Scientist: A histidine sits on a strand of the target, with acidic loops and a pair of valines nearby. The protein is a dihydrolipoamide acyltransferase from an Acidimicrobiaceae bacterium, possibly just one domain, and the binder is a nanobody.

The target sequence is MTYEVIMPKTGMYEGSVTLTEWLVEDGGEVVAGEPLFVMESDKVEMEIEAEFSGRVHQEAEPGLEAPIGTRIGVIVETP

The starting nanobody is EVQLVESGGGLVQAGGSLRLSCVASGITISNILMAWYRQPPGNERDWVATIFRSRESYADSVKGRFTVSRDNAKNTLYLQMNSLEPEDTATYYCWDIAADIWGQGTLVTVSS

Colleague: That is the target's His57, numbering each chain sequentially rather than by an antibody scheme. Every structure and binding effect here is a model's prediction, presumably a reasonable guess, and none is measured.

Scientist: What do R55W and S57G do in CDR2? Binder Arg55 hydrogen-bonds to target Gln58 and forms a salt bridge with Glu61, while binder Ser57 hydrogen-bonds to target Asp26.

Colleague: The variant is a far poorer predicted binder, with no reliable placement. Losing polar links to two acidic loops is a plausible cause.

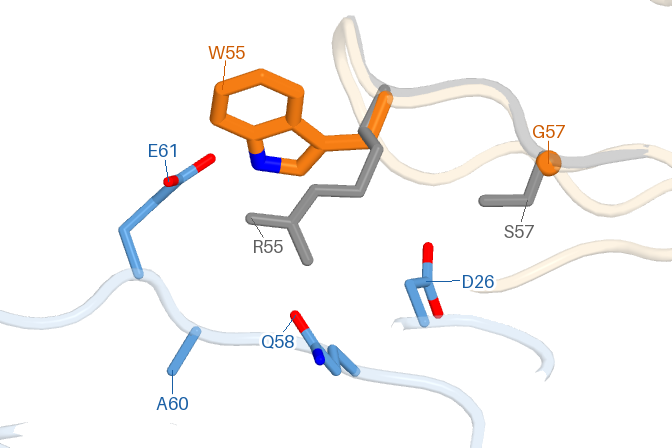
R55W and S57G overlaid on the earlier pose near target Asp26, Gln58 and Glu61, with old side chains gray, new ones orange and target residues blue. Only one of the repeated predictions is pictured each time, with dashes for its possible hydrogen bonds; some don't hold up in repeat predictions, and the text doesn't count them.

Scientist: And L33P with R53G? Leu33 in CDR1 rests against target His57, Glu59 and Val74; binder Arg53 has no lasting contact.

Colleague: This is computed to be favorable and becomes the reference. Pro33 keeps only Glu59, and Gly53 makes no steady contact. Binder Trp95 gains target His57 while Ile97 loses Val74. These contacts don't readily explain the gain.

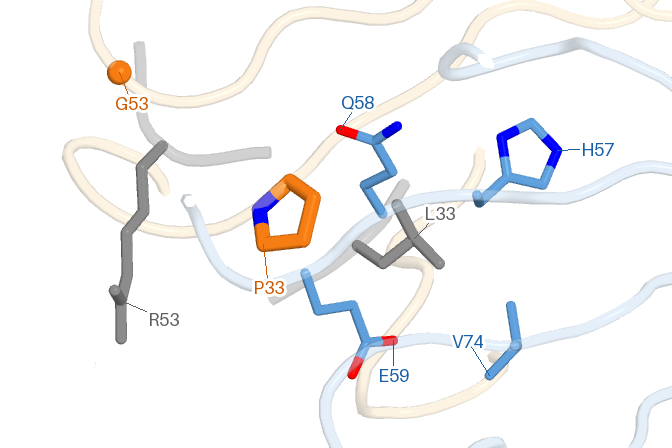
L33P and R53G, with target His57, Glu59 and Val74.

Scientist: What about F52Y, S57T, A98P and D100L? Binder Phe52 lies against target Glu59 and Ala60, and Ser57 bonds to Asp26. In CDR3, Ala98 grazes target Glu59 and Arg71, and Asp100 has no stable partner.

Colleague: The calculation strongly disfavors them. Tyr52 bonds to the target's Glu59 backbone, and Pro98 and Leu100 reach its Arg71, but Thr57 only brushes Asp26. That lost hydrogen bond may outweigh the additions.

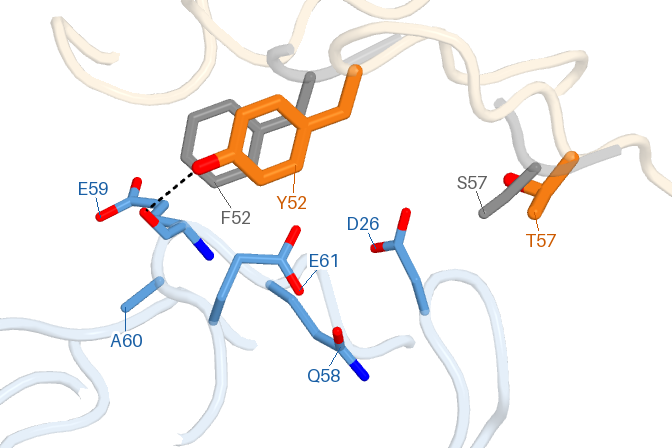
F52Y and S57T, with target Asp26, Glu59 and Ala60.

Scientist: Suppose we take I97A and A98D. Binder Ile97 contacts target His57 and bonds through its backbone to Arg71, which Ala98 just brushes.

Colleague: They are predicted to destabilize the complex greatly, leaving no dependable pose. Removing nonpolar bulk while adding a charge near target Glu59 may be too much in this background.

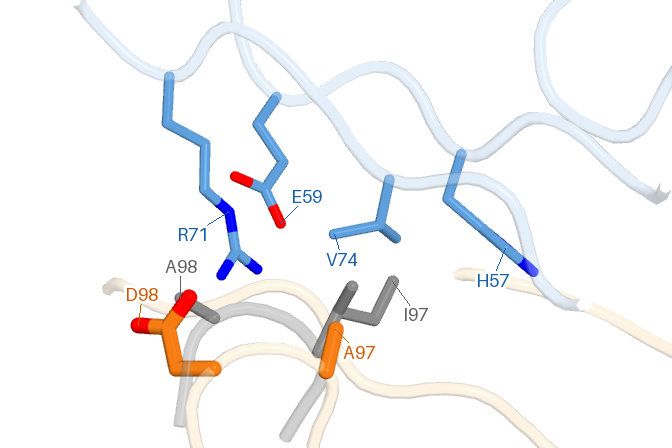
I97A and A98D, with target His57, Glu59 and Arg71.

Scientist: How do F52Y, R55Y, S57N and I97L fare? The old CDR2 residues touch target Glu59 and Ala60, Gln58, and Asp26 respectively, and Ile97 meets His57 and Arg71.

Colleague: They are predicted to be highly deleterious, and the binder's position becomes uncertain. With four contact residues altered, none can be singled out.

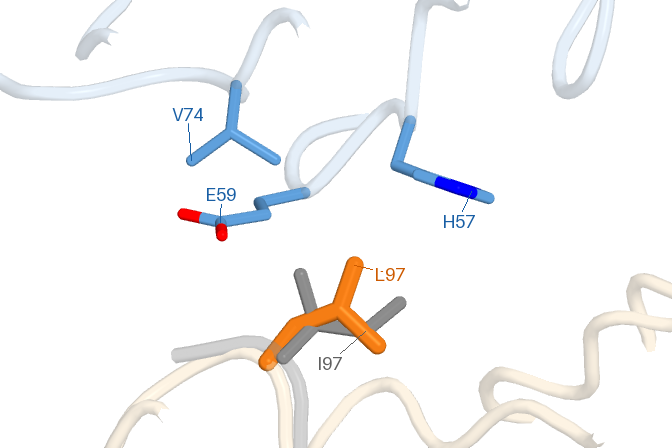
I97L overlaid on the earlier pose, with target His57, Glu59 and Val74.

Scientist: And S57N with W95T? Ser57 bonds to target Asp26, and Trp95 in CDR3 covers target His57 and Val76.

Colleague: This is a much poorer predicted binder, without a trustworthy pose. Threonine probably cannot fill the space of the broad indole ring, though the serine substitution may contribute.

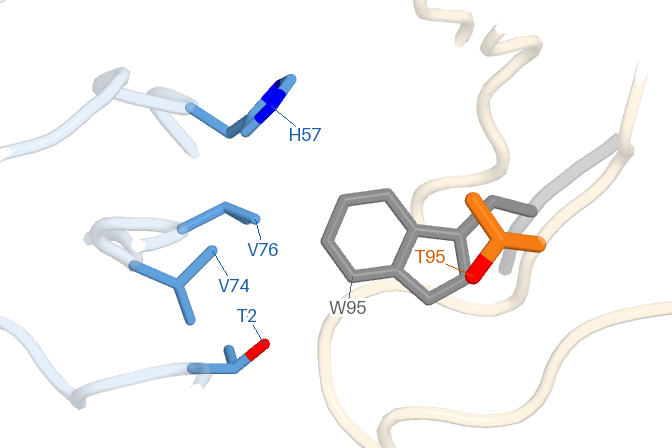
W95T, with target Thr2, His57, Val74 and Val76.

Scientist: What of P33L with I97A? Pro33 touches target Glu59, while Ile97 has its His57 contact and backbone bond to Arg71.

Colleague: The calculation favors the pair, making it the reference. Leu33 now contacts target His57, and Ala97 keeps the bond to Arg71. In the framework, Tyr37 reaches target Val76 and Asp46 forms a salt bridge with target Arg55. The binder's own Arg55 shifts its bond to the Gln58 backbone. Leucine may take over the packing that isoleucine gives up, which proline could not do in the earlier I97A variant.

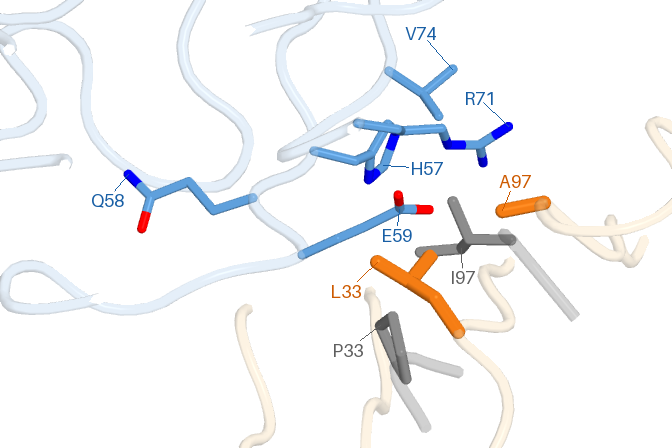
I97A and P33L, with target His57, Glu59 and Arg71.

Scientist: Now consider S30D, I32H, G53R and A98D. The first three positions have no regular target contact, and Ala98 grazes target Arg71.

Colleague: Together they are predicted to be beneficial, and this becomes the reference. Asp98 forms a salt bridge with target Arg71, despite the like charge of nearby Glu59; the other three still make no steady contact. Binder Leu33 gains target Glu59, and Tyr37 trades Val76 for target Arg55 and Thr78, while binder Arg55 loses a bridge to Asp26. Charge pairing is a likely contributor, but it isn't isolated, and A98D also appeared in a disfavored variant, so context seems to matter.

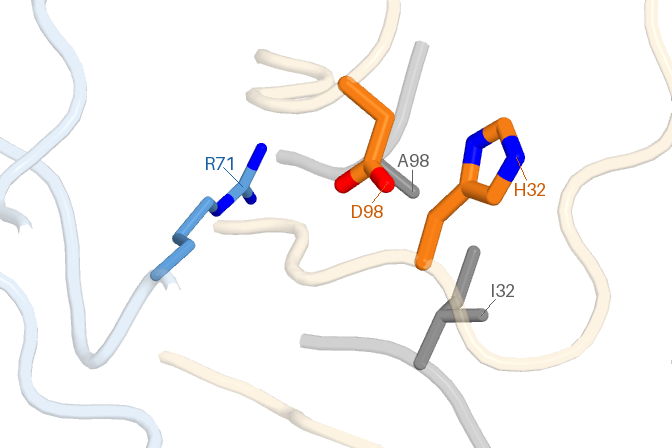
A98D and I32H, with target Arg71.

Scientist: What happens with L33F and F52H? Both old residues lean on target Glu59, and Leu33 also on His57.

Colleague: The result is computed to be very unfavorable, with no settled pose. A rigid ring at 33 may crowd the histidine, or a smaller, polar ring at 52 may pack less well.

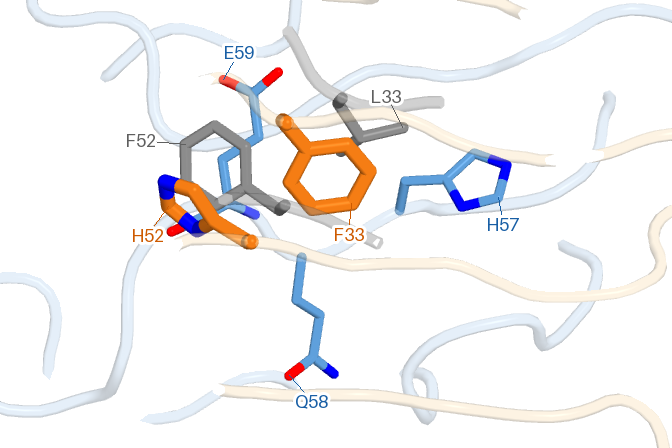
L33F and F52H, with target His57 and Glu59.

Scientist: And T50F with S57I? In CDR2, Thr50 hydrogen-bonds to target His57 and Ser57 to target Asp26.

Colleague: The calculation heavily disfavors this variant and cannot place it reliably. Both hydroxyls give way to larger nonpolar groups, which presumably cannot satisfy those partners.

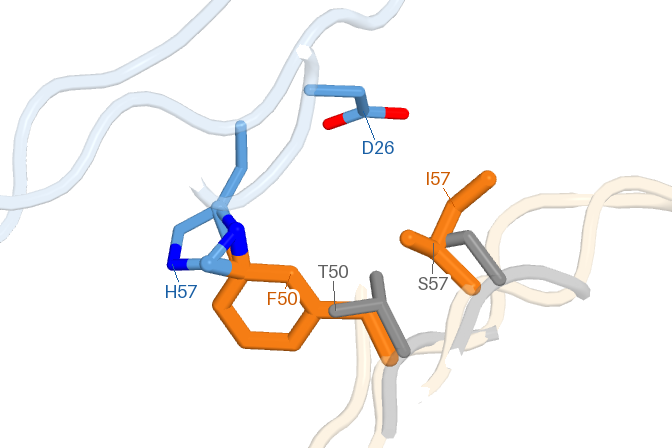
T50F and S57I, with target Asp26 and His57.

Scientist: Take L33S and R55T. Leu33 contacts target His57 and Glu59; binder Arg55 bonds to the Gln58 and Glu59 backbone and pairs with Glu61.

Colleague: That is a far poorer predicted binder, and the pose moves. Ser33 ends up at target Thr2 and Val76, Thr55 bonds to Glu59, and binder Tyr37 and Arg45 leave target Thr78. The short side chains apparently cannot hold the original arrangement.

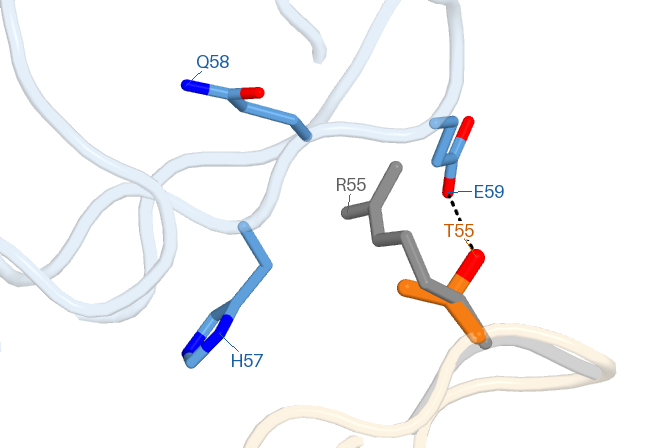
R55T with the old binder overlaid on the new pose, near target His57, Gln58 and Glu59.

Scientist: What about H32N, R53G, A97I and A99S? Of these binder positions, only Ala97 meets the target, lightly, at Thr2 and Val74.

Colleague: They are predicted to destabilize the complex. Ile97 packs against target Glu59 and Val74, but binder Tyr37 and Arg45 lose Thr78. Extra bulk beside Leu33 may nudge the framework out of place.

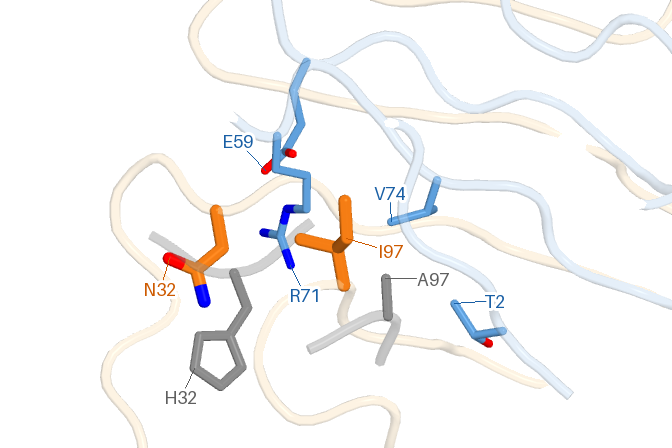
A97I and H32N, with target Thr2, Glu59 and Val74.

Scientist: And D30S with H32N, R53G and A97I? Again only Ala97 touches the target, at Thr2 and Val74.

Colleague: This set is predicted to be strongly deleterious. Ile97 now sits on target Val76, binder Leu33 loses Glu59, and Tyr37 loses its bond to His57. Crowding may again contribute. Asp30 or the absence of A99S could account for the steeper drop, but neither position has a contact to explain it.

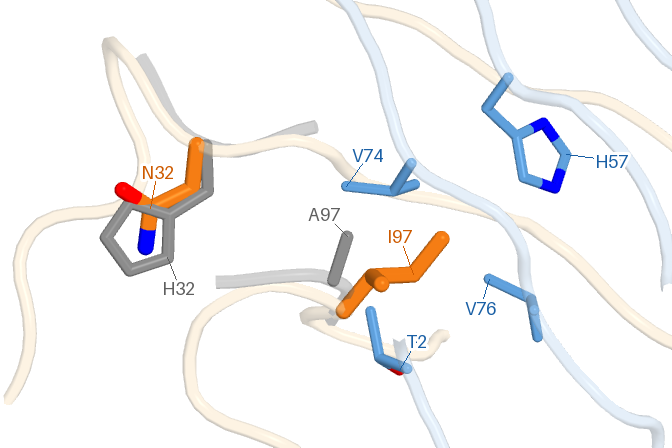
A97I and H32N, with target Thr2, His57 and Val76.

Scientist: How about S57D and D100N? Ser57 bonds to target Asp26. In this reference, Asp100 lies against target Met1 and Thr2, bonding to the threonine's side chain and backbone.

Colleague: They are computed to be unfavorable. Asp57 puts a negative charge beside target Asp26, and Asn100 keeps one bond to Thr2 but loses the backbone bond and Met1. Repulsion and a looser hold on the target's N-terminus could both matter.

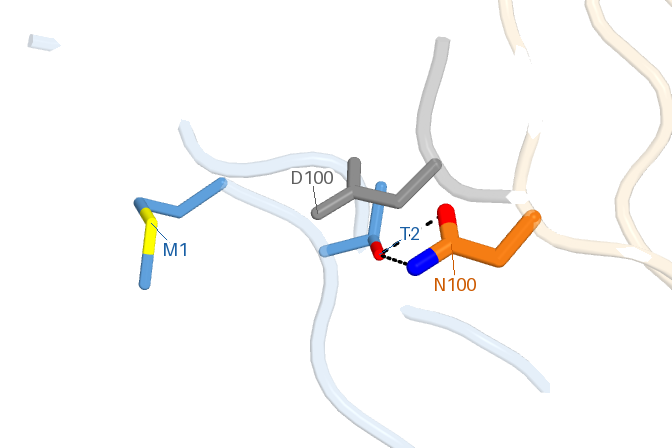
D100N, with target Met1 and Thr2.

Scientist: What do D30S and A97L give? Asp30 has no persistent contact, and Ala97 skims target Thr2 and Val74.

Colleague: A much poorer predicted binder, with no credible pose. That fits limited room at 97, although both variants that remove Asp30 drop steeply, so it may matter indirectly.

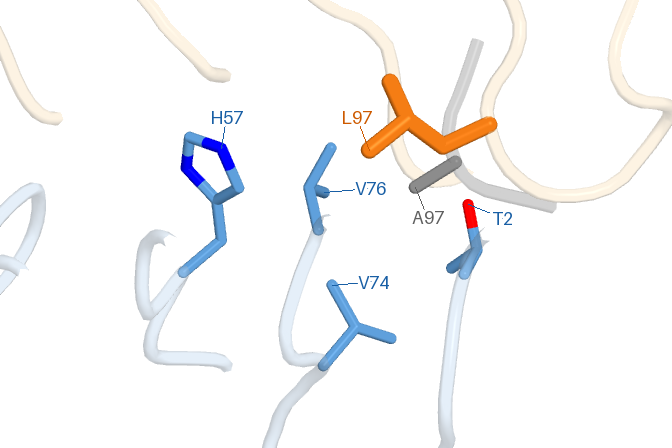
A97L, with target Thr2, His57, Val74 and Val76.

Scientist: And A35Y with S57M? Binder Ala35 only just reaches target His57, and Ser57 bonds to Asp26.

Colleague: These are predicted to destabilize the complex severely, and no clear pose emerges. Tyrosine probably overfills the space by the histidine, and methionine lacks serine's hydroxyl.

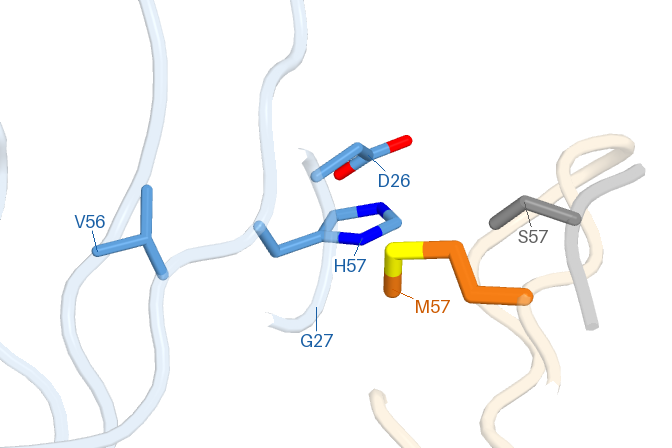
S57M, with target Asp26, Gly27 and His57.

Scientist: What about R55Y and D100W? Binder Arg55 holds target Gln58, Glu59 and Glu61, and Asp100 holds Met1 and Thr2.

Colleague: The calculation disfavors them by a wide margin, and the placement is unreliable. Aromatic rings seem poor replacements for charged groups making several polar bonds.

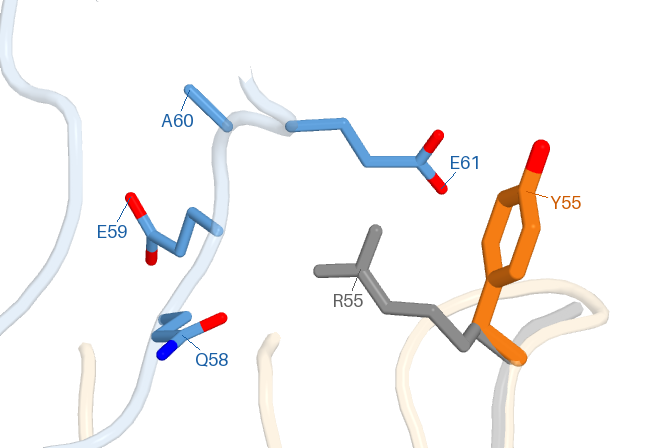
R55Y overlaid on the earlier pose, with target Gln58, Glu59 and Glu61.

Scientist: And A35G with D100E? Ala35 brushes target His57, and Asp100 bonds to target Thr2 and touches Met1.

Colleague: The pair is predicted to be deleterious. Gly35 has no steady contact, Glu100 merely grazes target Thr2, and binder Tyr37 loses packing against target Arg55 and His57. Glutamate keeps the charge, so side-chain length may matter at 100.

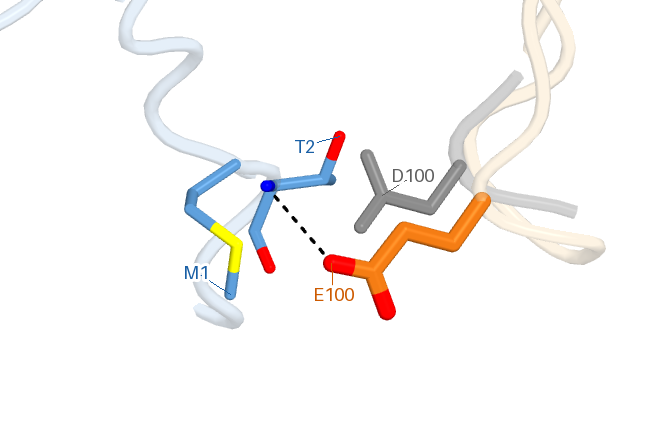
D100E, with target Met1 and Thr2.

Scientist: Which design comes out best overall?

Colleague: The reference carrying S30D, I32H, I97A and A98D, with Leu33 and Arg53 back as they began. It is a far better predicted binder than the start, and its interface is modelled with confidence.

Its sequence is EVQLVESGGGLVQAGGSLRLSCVASGITIDNHLMAWYRQPPGNERDWVATIFRSRESYADSVKGRFTVSRDNAKNTLYLQMNSLEPEDTATYYCWDADADIWGQGTLVTVSS

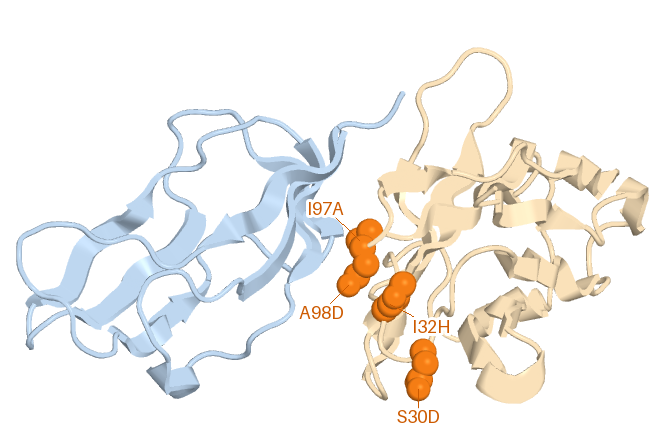
The whole final complex, with the target pale blue, the binder pale orange and side chains that differ from the start as orange spheres.

Scientist: So what does this target want from a binder?

Colleague: The predictions favor surrounding target His57 with nonpolar and aromatic side chains, namely binder Leu33, Tyr37, Trp47 and Trp95, plus hydrogen bonds from Tyr37 and Thr50. Trp95 also covers the target's two valines, Phe52 lies on its Glu59, and framework Arg45 and Trp102 rest on its Thr78 and Pro79.

Around that core they favor matched polar groups: binder Arg55 for target Glu61 and the adjacent backbone, a small hydroxyl at 57 for Asp26, and aspartates at 46, 98 and 100 for target Arg55, Arg71 and Thr2. Alanine suits 35, and suits 97 when leucine occupies 33.

They disfavor variants that add bulk at 35, 50 or 97, shrink Trp95, or replace binder Arg55, Ser57 or Asp100. Since substitutions always come in groups here, each single-position preference remains an inference.